The binder covers a patch on a P-II family nitrogen regulator from Actinomycetota where a helix lies beside the exposed edge of a β-strand. The strand offers backbone hydrogen bonds, hydrophobic side chains lie between strand and helix, and charged groups flank them. Both the structures and the binding outcomes described here are computed predictions, not measurements.

Target sequence: MKRIEAIIRPERLGQVAALLESAGINGFTITDVRGHGSSPQATGEYRGHQYQMLVAHKLLVSVFVEDDELDTAIAAIAGGATTGKAGDGFVAVSEVTATYRISTGAVEPTTP

Starting binder, an 88-residue minibinder: GKLRIELNSYNMSDREALMKGVAIYKLGRDIKAEILKEYNVDGDYMSATFTYFNGNVVIVFRGPDELIYDLKDRLEEELGVELEAEPD

In silico complex, binder last:
Amino acid sequence: MKRIEAIIRPERLGQVAALLESAGINGFTITDVRGHGSSPQATGEYRGHQYQMLVAHKLLVSVFVEDDELDTAIAAIAGGATTGKAGDGFVAVSEVTATYRISTGAVEPTTP
Amino acid sequence: GKLRIELNSYNMSDREALMKGVAIYKLGRDIKAEILKEYNVDGDYMSATFTYFNGNVVIVFRGPDELIYDLKDRLEEELGVELEAEPD
């Protein structure tokens, strides 16, 4: 099993969610995060004046997938999230060695 | 405080529940941003989490009670439903 963590633009959430669902990936969590990355600083408007923000607001997408779902899940996230511009974010993948079902008071890991 | 919104696919498809949840989450984030600006406080004062699992959507907003109850009232007005919030 793999854990996917993706940093994406907030406006891309609908596209990412739709593609994950269409790929049969039926479990994910999304959280607001703030980051300072390599992208141009976000701009804001106040009293009719433009100014640059120092921090970009992003979303963290967290997904757990089986090993044979990994390529499909990455394609869904990247396909939904990409604008082609710097600051689109990134995807990190880590190995999950075991999972436990809390609802059963599990003593043993769930089988992959 | 905490504002929790839950949707499920009991009366709709999994995709319908998901996309409705996405729309509510986006609206809630927009209102949260307005509230943070109006109260002149840092964005760290409120958080928003969206969880989807097997046709169930759970959206949680957390922050100071006053801001959370303001968010609840504005969301209720936009959505036309009653929501439930809990104080800290």

In the starting design, the binder's second strand and the following loop pair with the target's edge: A48, F50, Y52 and N54 make backbone hydrogen bonds to target D32, I30, F28 and N26, respectively. The binder's first helix lays L18, M19, V22 and Y25 against the target's helix. Around them, R15 forms a salt bridge with target E21, R29 and K32 with target D32, and D42 and D44 with target R34. Throughout, residues belong to the binder unless marked as the target's.

## Candidate 1: G43→E

Problem: What happens when G43→E puts an acid into a binder loop?

Solution: The candidate is predicted to bind about as well as the start. Glycine only grazes target R34, whereas glutamate hydrogen-bonds to target H57. The bond may just repay the cost of ordering a flexible side chain and taking it out of water. G43 stays.

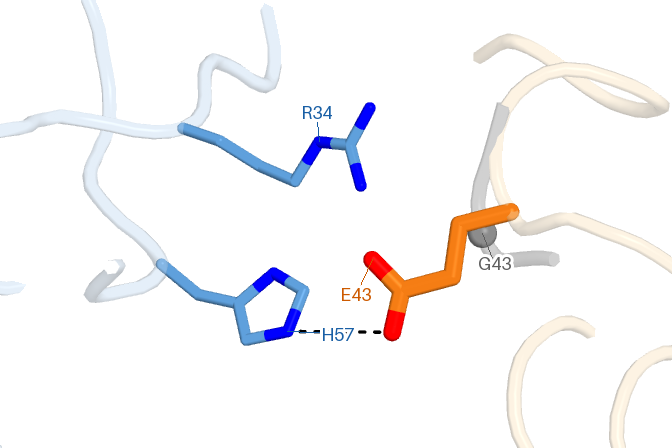
G43→E, with the old residue in gray, the new one in orange, and target R34 and H57 in blue. Here and below, any dashes link polar atoms that lie close in one sampled model; the text counts only contacts that most of the models share.

## Candidate 2: Y25→F

Problem: Y25→F removes a hydroxyl from the first helix. How does the design fare?

Solution: It is predicted to bind better and becomes the best design so far. Either ring rests against target L13, and R29 now also reaches target L59. A plain phenyl ring probably suits these leucine surroundings because it has no polar group needing a partner. F25 is carried forward.

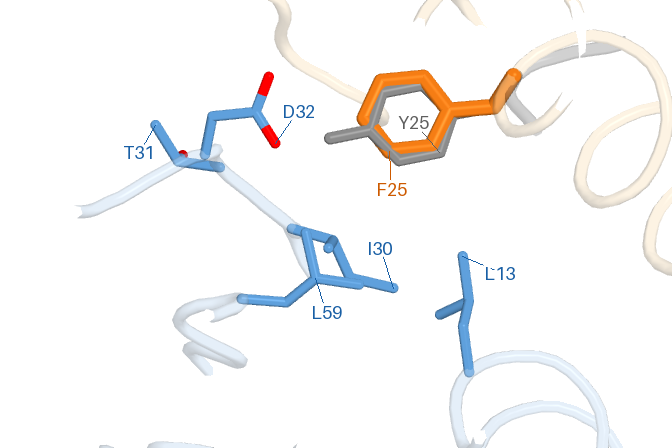
Y25→F among target L13, I30, T31, D32 and L59.

## Candidate 3: Y52→S

Problem: What follows from Y52→S, which places a small polar residue in the second strand?

Solution: This candidate is predicted to bind far worse than the best design so far, so Y52 stays. Serine keeps the backbone hydrogen bond and some contact with target F28, but loses tyrosine's packing against target N26. Strand pairing alone seems insufficient here, with the side chain supplying useful cover.

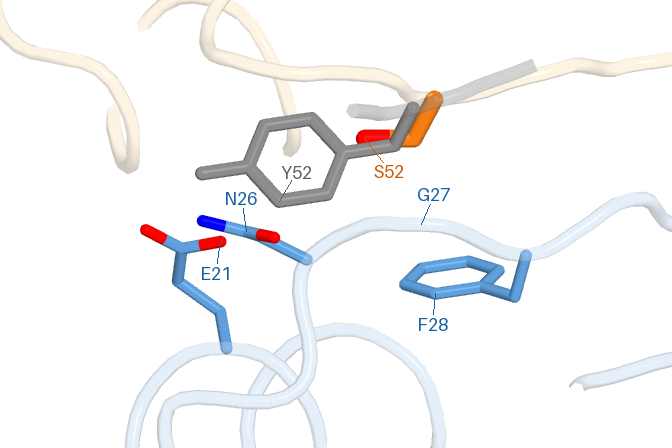
Y52→S beside target E21, N26, G27 and F28.

## Candidate 4: D42→L

Problem: D42→L exchanges a loop acid for a hydrophobic residue of similar shape. What is the effect?

Solution: Predicted binding is about the same, and D42 is retained. Leucine makes no lasting contact with the target. The salt bridges from both D42 and D44 to target R34 disappear, as does the contact of R29 with target L59. These loop bridges apparently add little, perhaps because water competes well for the charges.

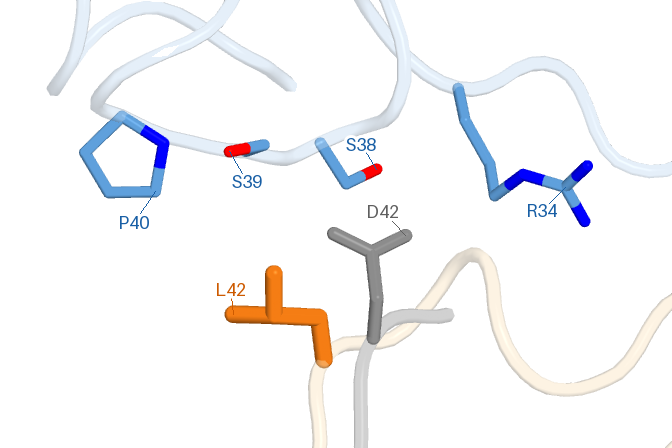
D42→L with target R34, S38, S39 and P40.

## Candidate 5: F50→W

Problem: How does the second strand respond to the larger ring of F50→W?

Solution: The design is predicted to bind far worse, and the mutation is dropped. Tryptophan preserves phenylalanine's backbone bond and packing with target I30 and also reaches target L13, A17 and F28. Meanwhile V22 replaces M19 against target G14. That shift suggests the bulky ring disturbs the seating of the binder's helix: touching more residues need not mean fitting better.

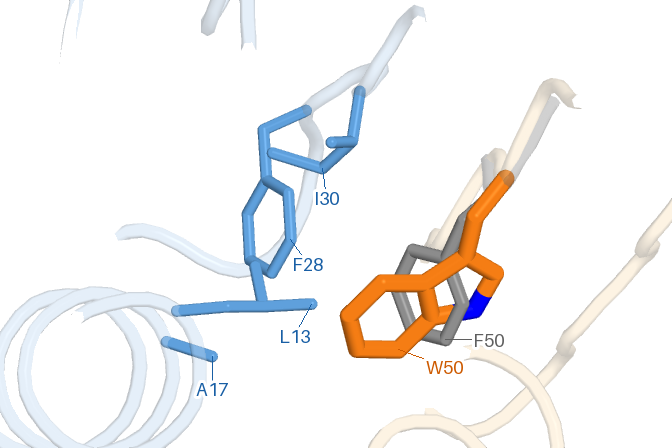
F50→W among target L13, A17, F28 and I30.

## Candidate 6: T51→L

Problem: What does T51→L do at the next position along the strand?

Solution: It is predicted to bind far worse, so T51 remains. Both residues merely brush target F28 and T29, and the contacts do not explain the result. One possibility is that threonine, whose β-branched shape favors an extended backbone, helps hold the pairing strand in place.

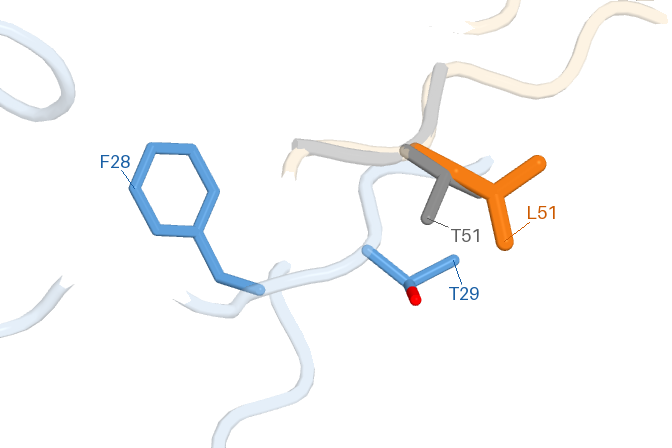
T51→L near target F28 and T29.

## Candidate 7: G43→E

Problem: With F25 in place, what comes of the loop mutation G43→E?

Solution: Predicted binding is essentially unchanged, and glycine stays. Glycine skims target R34, while glutamate skims target R34 and H57 without a steady hydrogen bond. The bond seen in candidate 1 therefore looks easily lost.

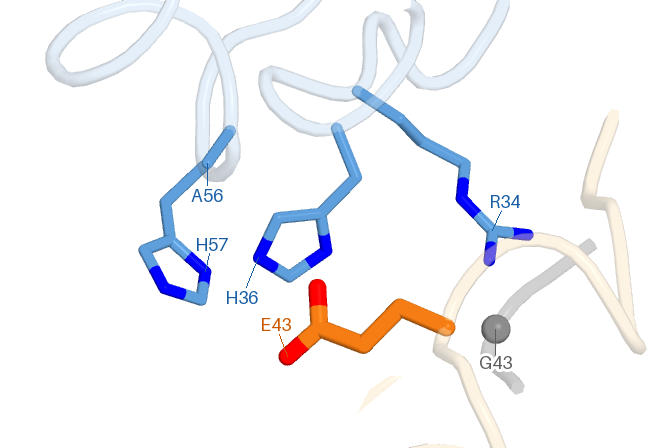
G43→E with target R34, H36, A56 and H57.

## Candidate 8: N54→D

Problem: N54→D turns an amide into an acid in the loop after the second strand. How does it compare?

Solution: The candidate is predicted to bind worse, and N54 is kept. Both residues make the same backbone hydrogen bond to target N26, so no lost contact accounts for the difference. A charged group may be harder to accommodate beside the interface than a neutral amide.

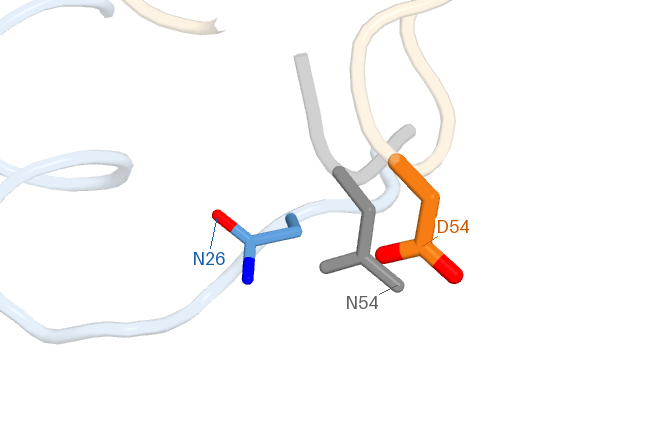
N54→D beside target N26.

## Candidate 9: R15→E

Problem: What happens when R15→E reverses a charge in the first helix?

Solution: The result is predicted to bind worse, so R15 stays. Arginine forms a salt bridge with target E21, lies against target A18, and hydrogen-bonds to that residue's backbone and to target S22. Glutamate hardly meets target E21. Y52 gains packing and a hydrogen bond with that target acid, but D14 also comes close to it. Lost attraction and added repulsion probably outweigh the gain.

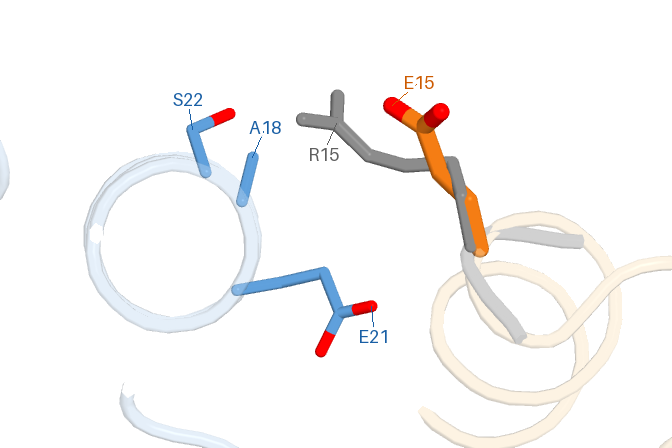
R15→E opposite target A18, E21 and S22.

## Candidate 10: R29→P

Problem: R29→P introduces proline into the first helix. What is the outcome?

Solution: This design is predicted to bind far worse and is set aside. Arginine lies against target P10, D32 and L59 and forms a salt bridge with the aspartate. The proline variant cannot be placed reliably on the target, so its contacts are unknown. Proline lacks a backbone amide hydrogen and likely disrupts the helix.

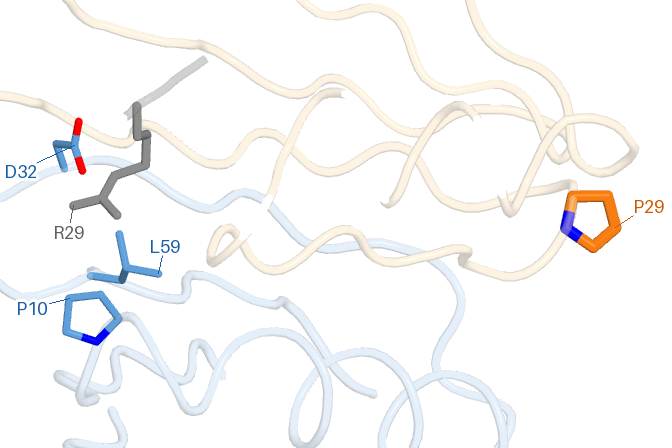
R29→P laid onto the earlier design's pose, with target P10, D32 and L59.

## Candidate 11: Y52→F

Problem: How does the design fare when Y52→F removes a hydroxyl from the second strand?

Solution: It is predicted to bind worse, and tyrosine stays. Packing against target N26 and F28 and the backbone bond to the latter all persist, leaving the loss unexplained by the contacts. The hydroxyl may benefit from polar surroundings that include target E21, although it makes no steady bond there in the best design so far.

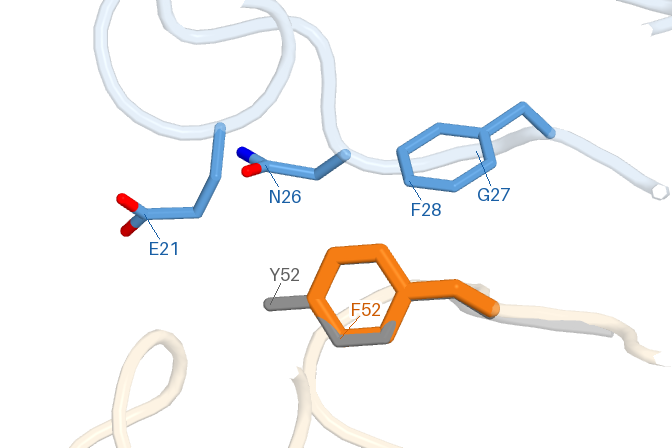
Y52→F with target E21, N26, G27 and F28.

## Candidate 12: F50→M

Problem: F50→M replaces a ring in the second strand with a flexible nonpolar chain. What follows?

Solution: The candidate is predicted to bind better, and M50 joins F25 in the best design so far. Methionine keeps the backbone bond and packing with target I30, and F25 now reaches that residue too. Taken with the tryptophan result, this suggests that a slimmer side chain lets helix and strand settle together on the hydrophobic patch.

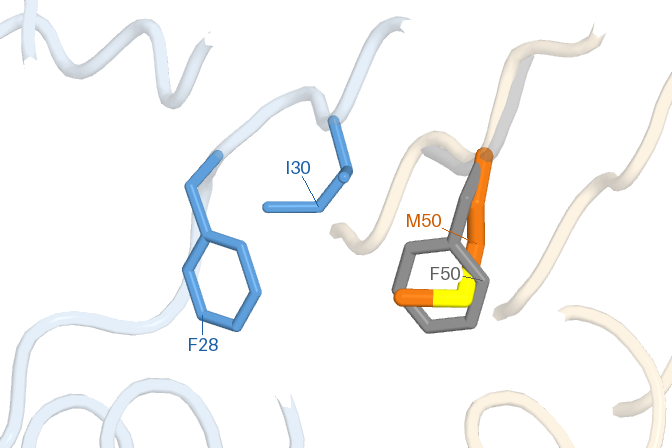
F50→M beside target F28 and I30.

## Candidate 13: M50→K

Problem: What does M50→K, another long and flexible residue, do at the same site?

Solution: It is predicted to bind far worse, so M50 remains. Whereas methionine sits against target I30, the lysine variant yields no trustworthy binding arrangement. The likely cause is the cost of burying a positive charge among hydrophobic side chains.

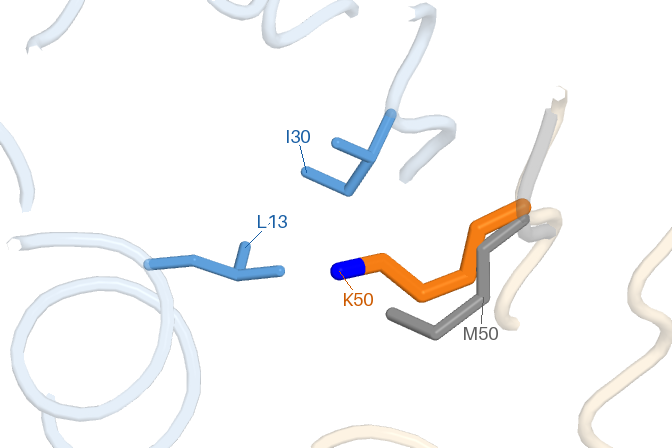
M50→K superimposed on the earlier design's pose, with target L13 and I30.

## Candidate 14: R29→A

Problem: R29→A shortens a side chain in the first helix to a methyl group. How does it compare?

Solution: Predicted binding stays about level, and R29 is retained. Alanine gives up the salt bridge to target D32, which it scarcely reaches, and the packing against target P10 and L59. Elsewhere, K26 meets target L13, and M19 moves from target G14 to A17. Since helix-friendly alanine is tolerated, proline's effect probably arises in the backbone.

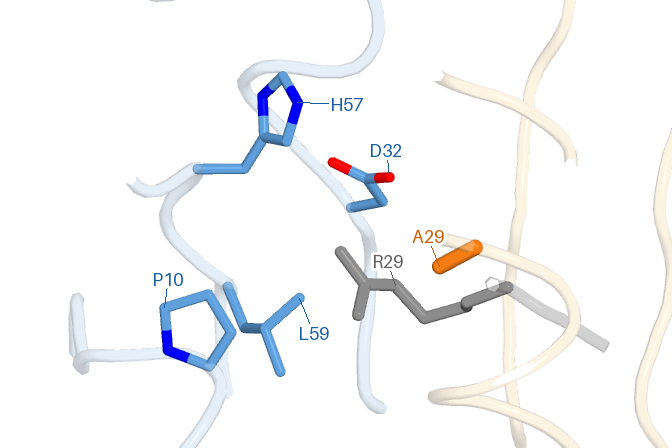
R29→A near target P10, D32, H57 and L59.

## Candidate 15: R15→K

Problem: What is the effect of R15→K, which swaps one basic residue for another in the first helix?

Solution: The two designs are predicted to bind about equally, and arginine stays. Lysine still leans on target E21, but without the steady salt bridge or the contacts with target A18 and S22. Set beside the glutamate result, this suggests that charge matters more here than any particular bond.

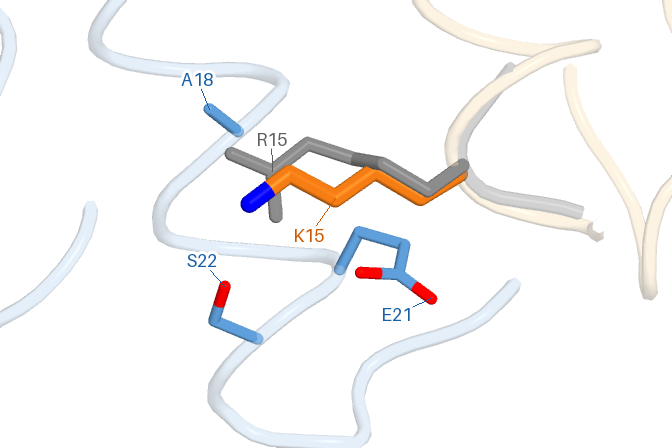
R15→K opposite target A18, E21 and S22.

## Candidate 16: Y52→M

Problem: Y52→M brings another methionine into the second strand. What happens?

Solution: This candidate is predicted to bind far worse and is not kept. Like tyrosine, methionine contacts target N26 and F28 and makes the backbone bond, while M19 shifts from target G14 to A17. These contacts offer little explanation. A narrow, mobile chain may cover this surface less well than a flat ring.

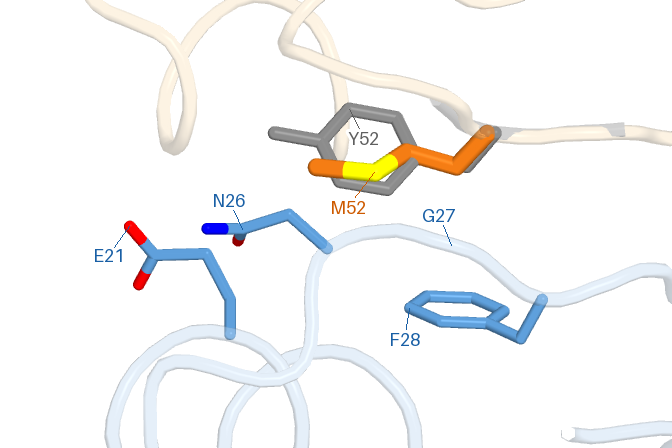
Y52→M beside target E21, N26, G27 and F28.

## Candidate 17: A33→Y

Problem: How does the design respond when A33→Y adds a large aromatic residue late in the first helix?

Solution: It is predicted to bind better, and Y33 is carried forward with F25 and M50. Alanine has no lasting contact with the target, whereas tyrosine packs against and hydrogen-bonds to both target D32 and H57. F25 also takes over from R29 against target L59, and M19 moves from target G14 to A17. The ring probably fills unused space while bringing its hydroxyl to polar partners.

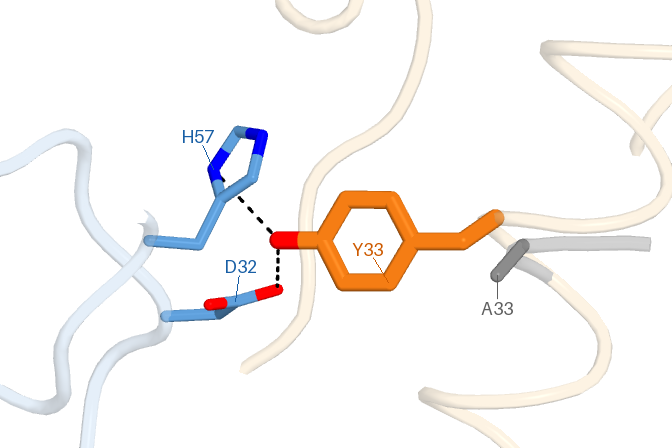
A33→Y with target D32 and H57.

## Candidate 18: G43→E

Problem: What does G43→E do in the loop now that M50 and Y33 are present?

Solution: There is no clear change in predicted binding, so G43 stays. Glycine makes no steady contact, while glutamate lies against target R34 and H57 and hydrogen-bonds to the histidine. However, Y33 loses its own bond to that histidine, and M19 returns from target A17 to G14. One hydrogen bond seems simply to replace another.

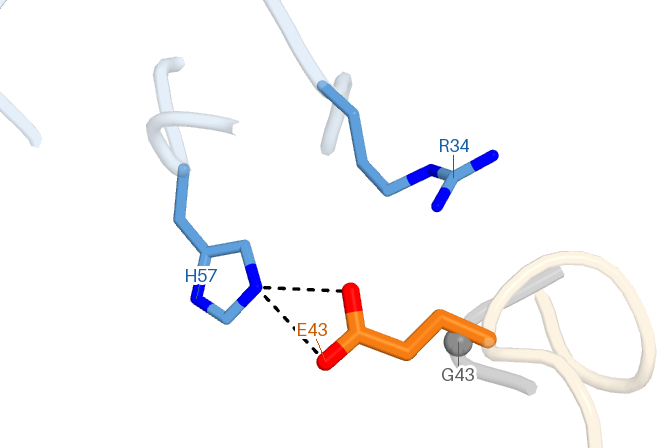
G43→E near target R34 and H57.

## Candidate 19: Y52→L

Problem: Y52→L puts a branched aliphatic residue in the second strand. How does it fare?

Solution: The design is predicted to bind worse, and Y52 is kept. Leucine preserves the packing against target N26 and F28 and the backbone bond to the latter, but N54 loses its backbone bond to target N26. Tyrosine's shape may help position the adjoining loop, though the other replacements suffer without losing that bond.

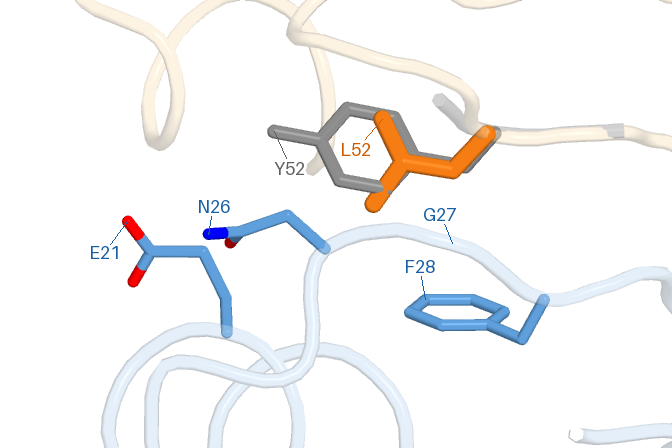
Y52→L with target E21, N26, G27 and F28.

## What this target wants from a binder

The best design overall is candidate 17, which carries Y25→F/A33→Y/F50→M and is predicted to bind far better than the start.

Final sequence: GKLRIELNSYNMSDREALMKGVAIFKLGRDIKYEILKEYNVDGDYMSATMTYFNGNVVIVFRGPDELIYDLKDRLEEELGVELEAEPD

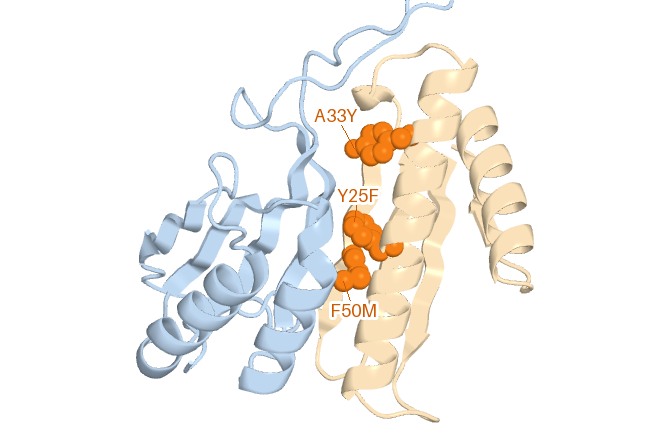
The final complex, with the target in pale blue, the binder in pale orange, and the side chains of Y25→F/A33→Y/F50→M as orange spheres.

The predictions favor a binder that pairs with the target's strand edge through the backbone at positions 48, 50, 52 and 54, while a helix lays L18, M19, V22 and F25 over the neighboring hydrophobic surface. Near target L13, I30 and L59, they favor nonpolar side chains of fitting size: phenylalanine at 25 and methionine at 50. On either side they favor tyrosine, at 33 to reach target D32 and H57, and at 52 to cover target N26 and F28.

Among the polar positions, the predictions favor threonine at 51, neutral asparagine at 54, and a positive residue at 15 facing target E21. The salt bridges from R29, D42 and D44 appear dispensable in the variants tried, and glutamate at 43 brings no clear predicted gain. The changes to avoid, on these predictions, are tryptophan or lysine at 50, leucine at 51, an acid at 15 or 54, proline within the helix at 29, and serine, methionine, leucine or even phenylalanine in place of Y52.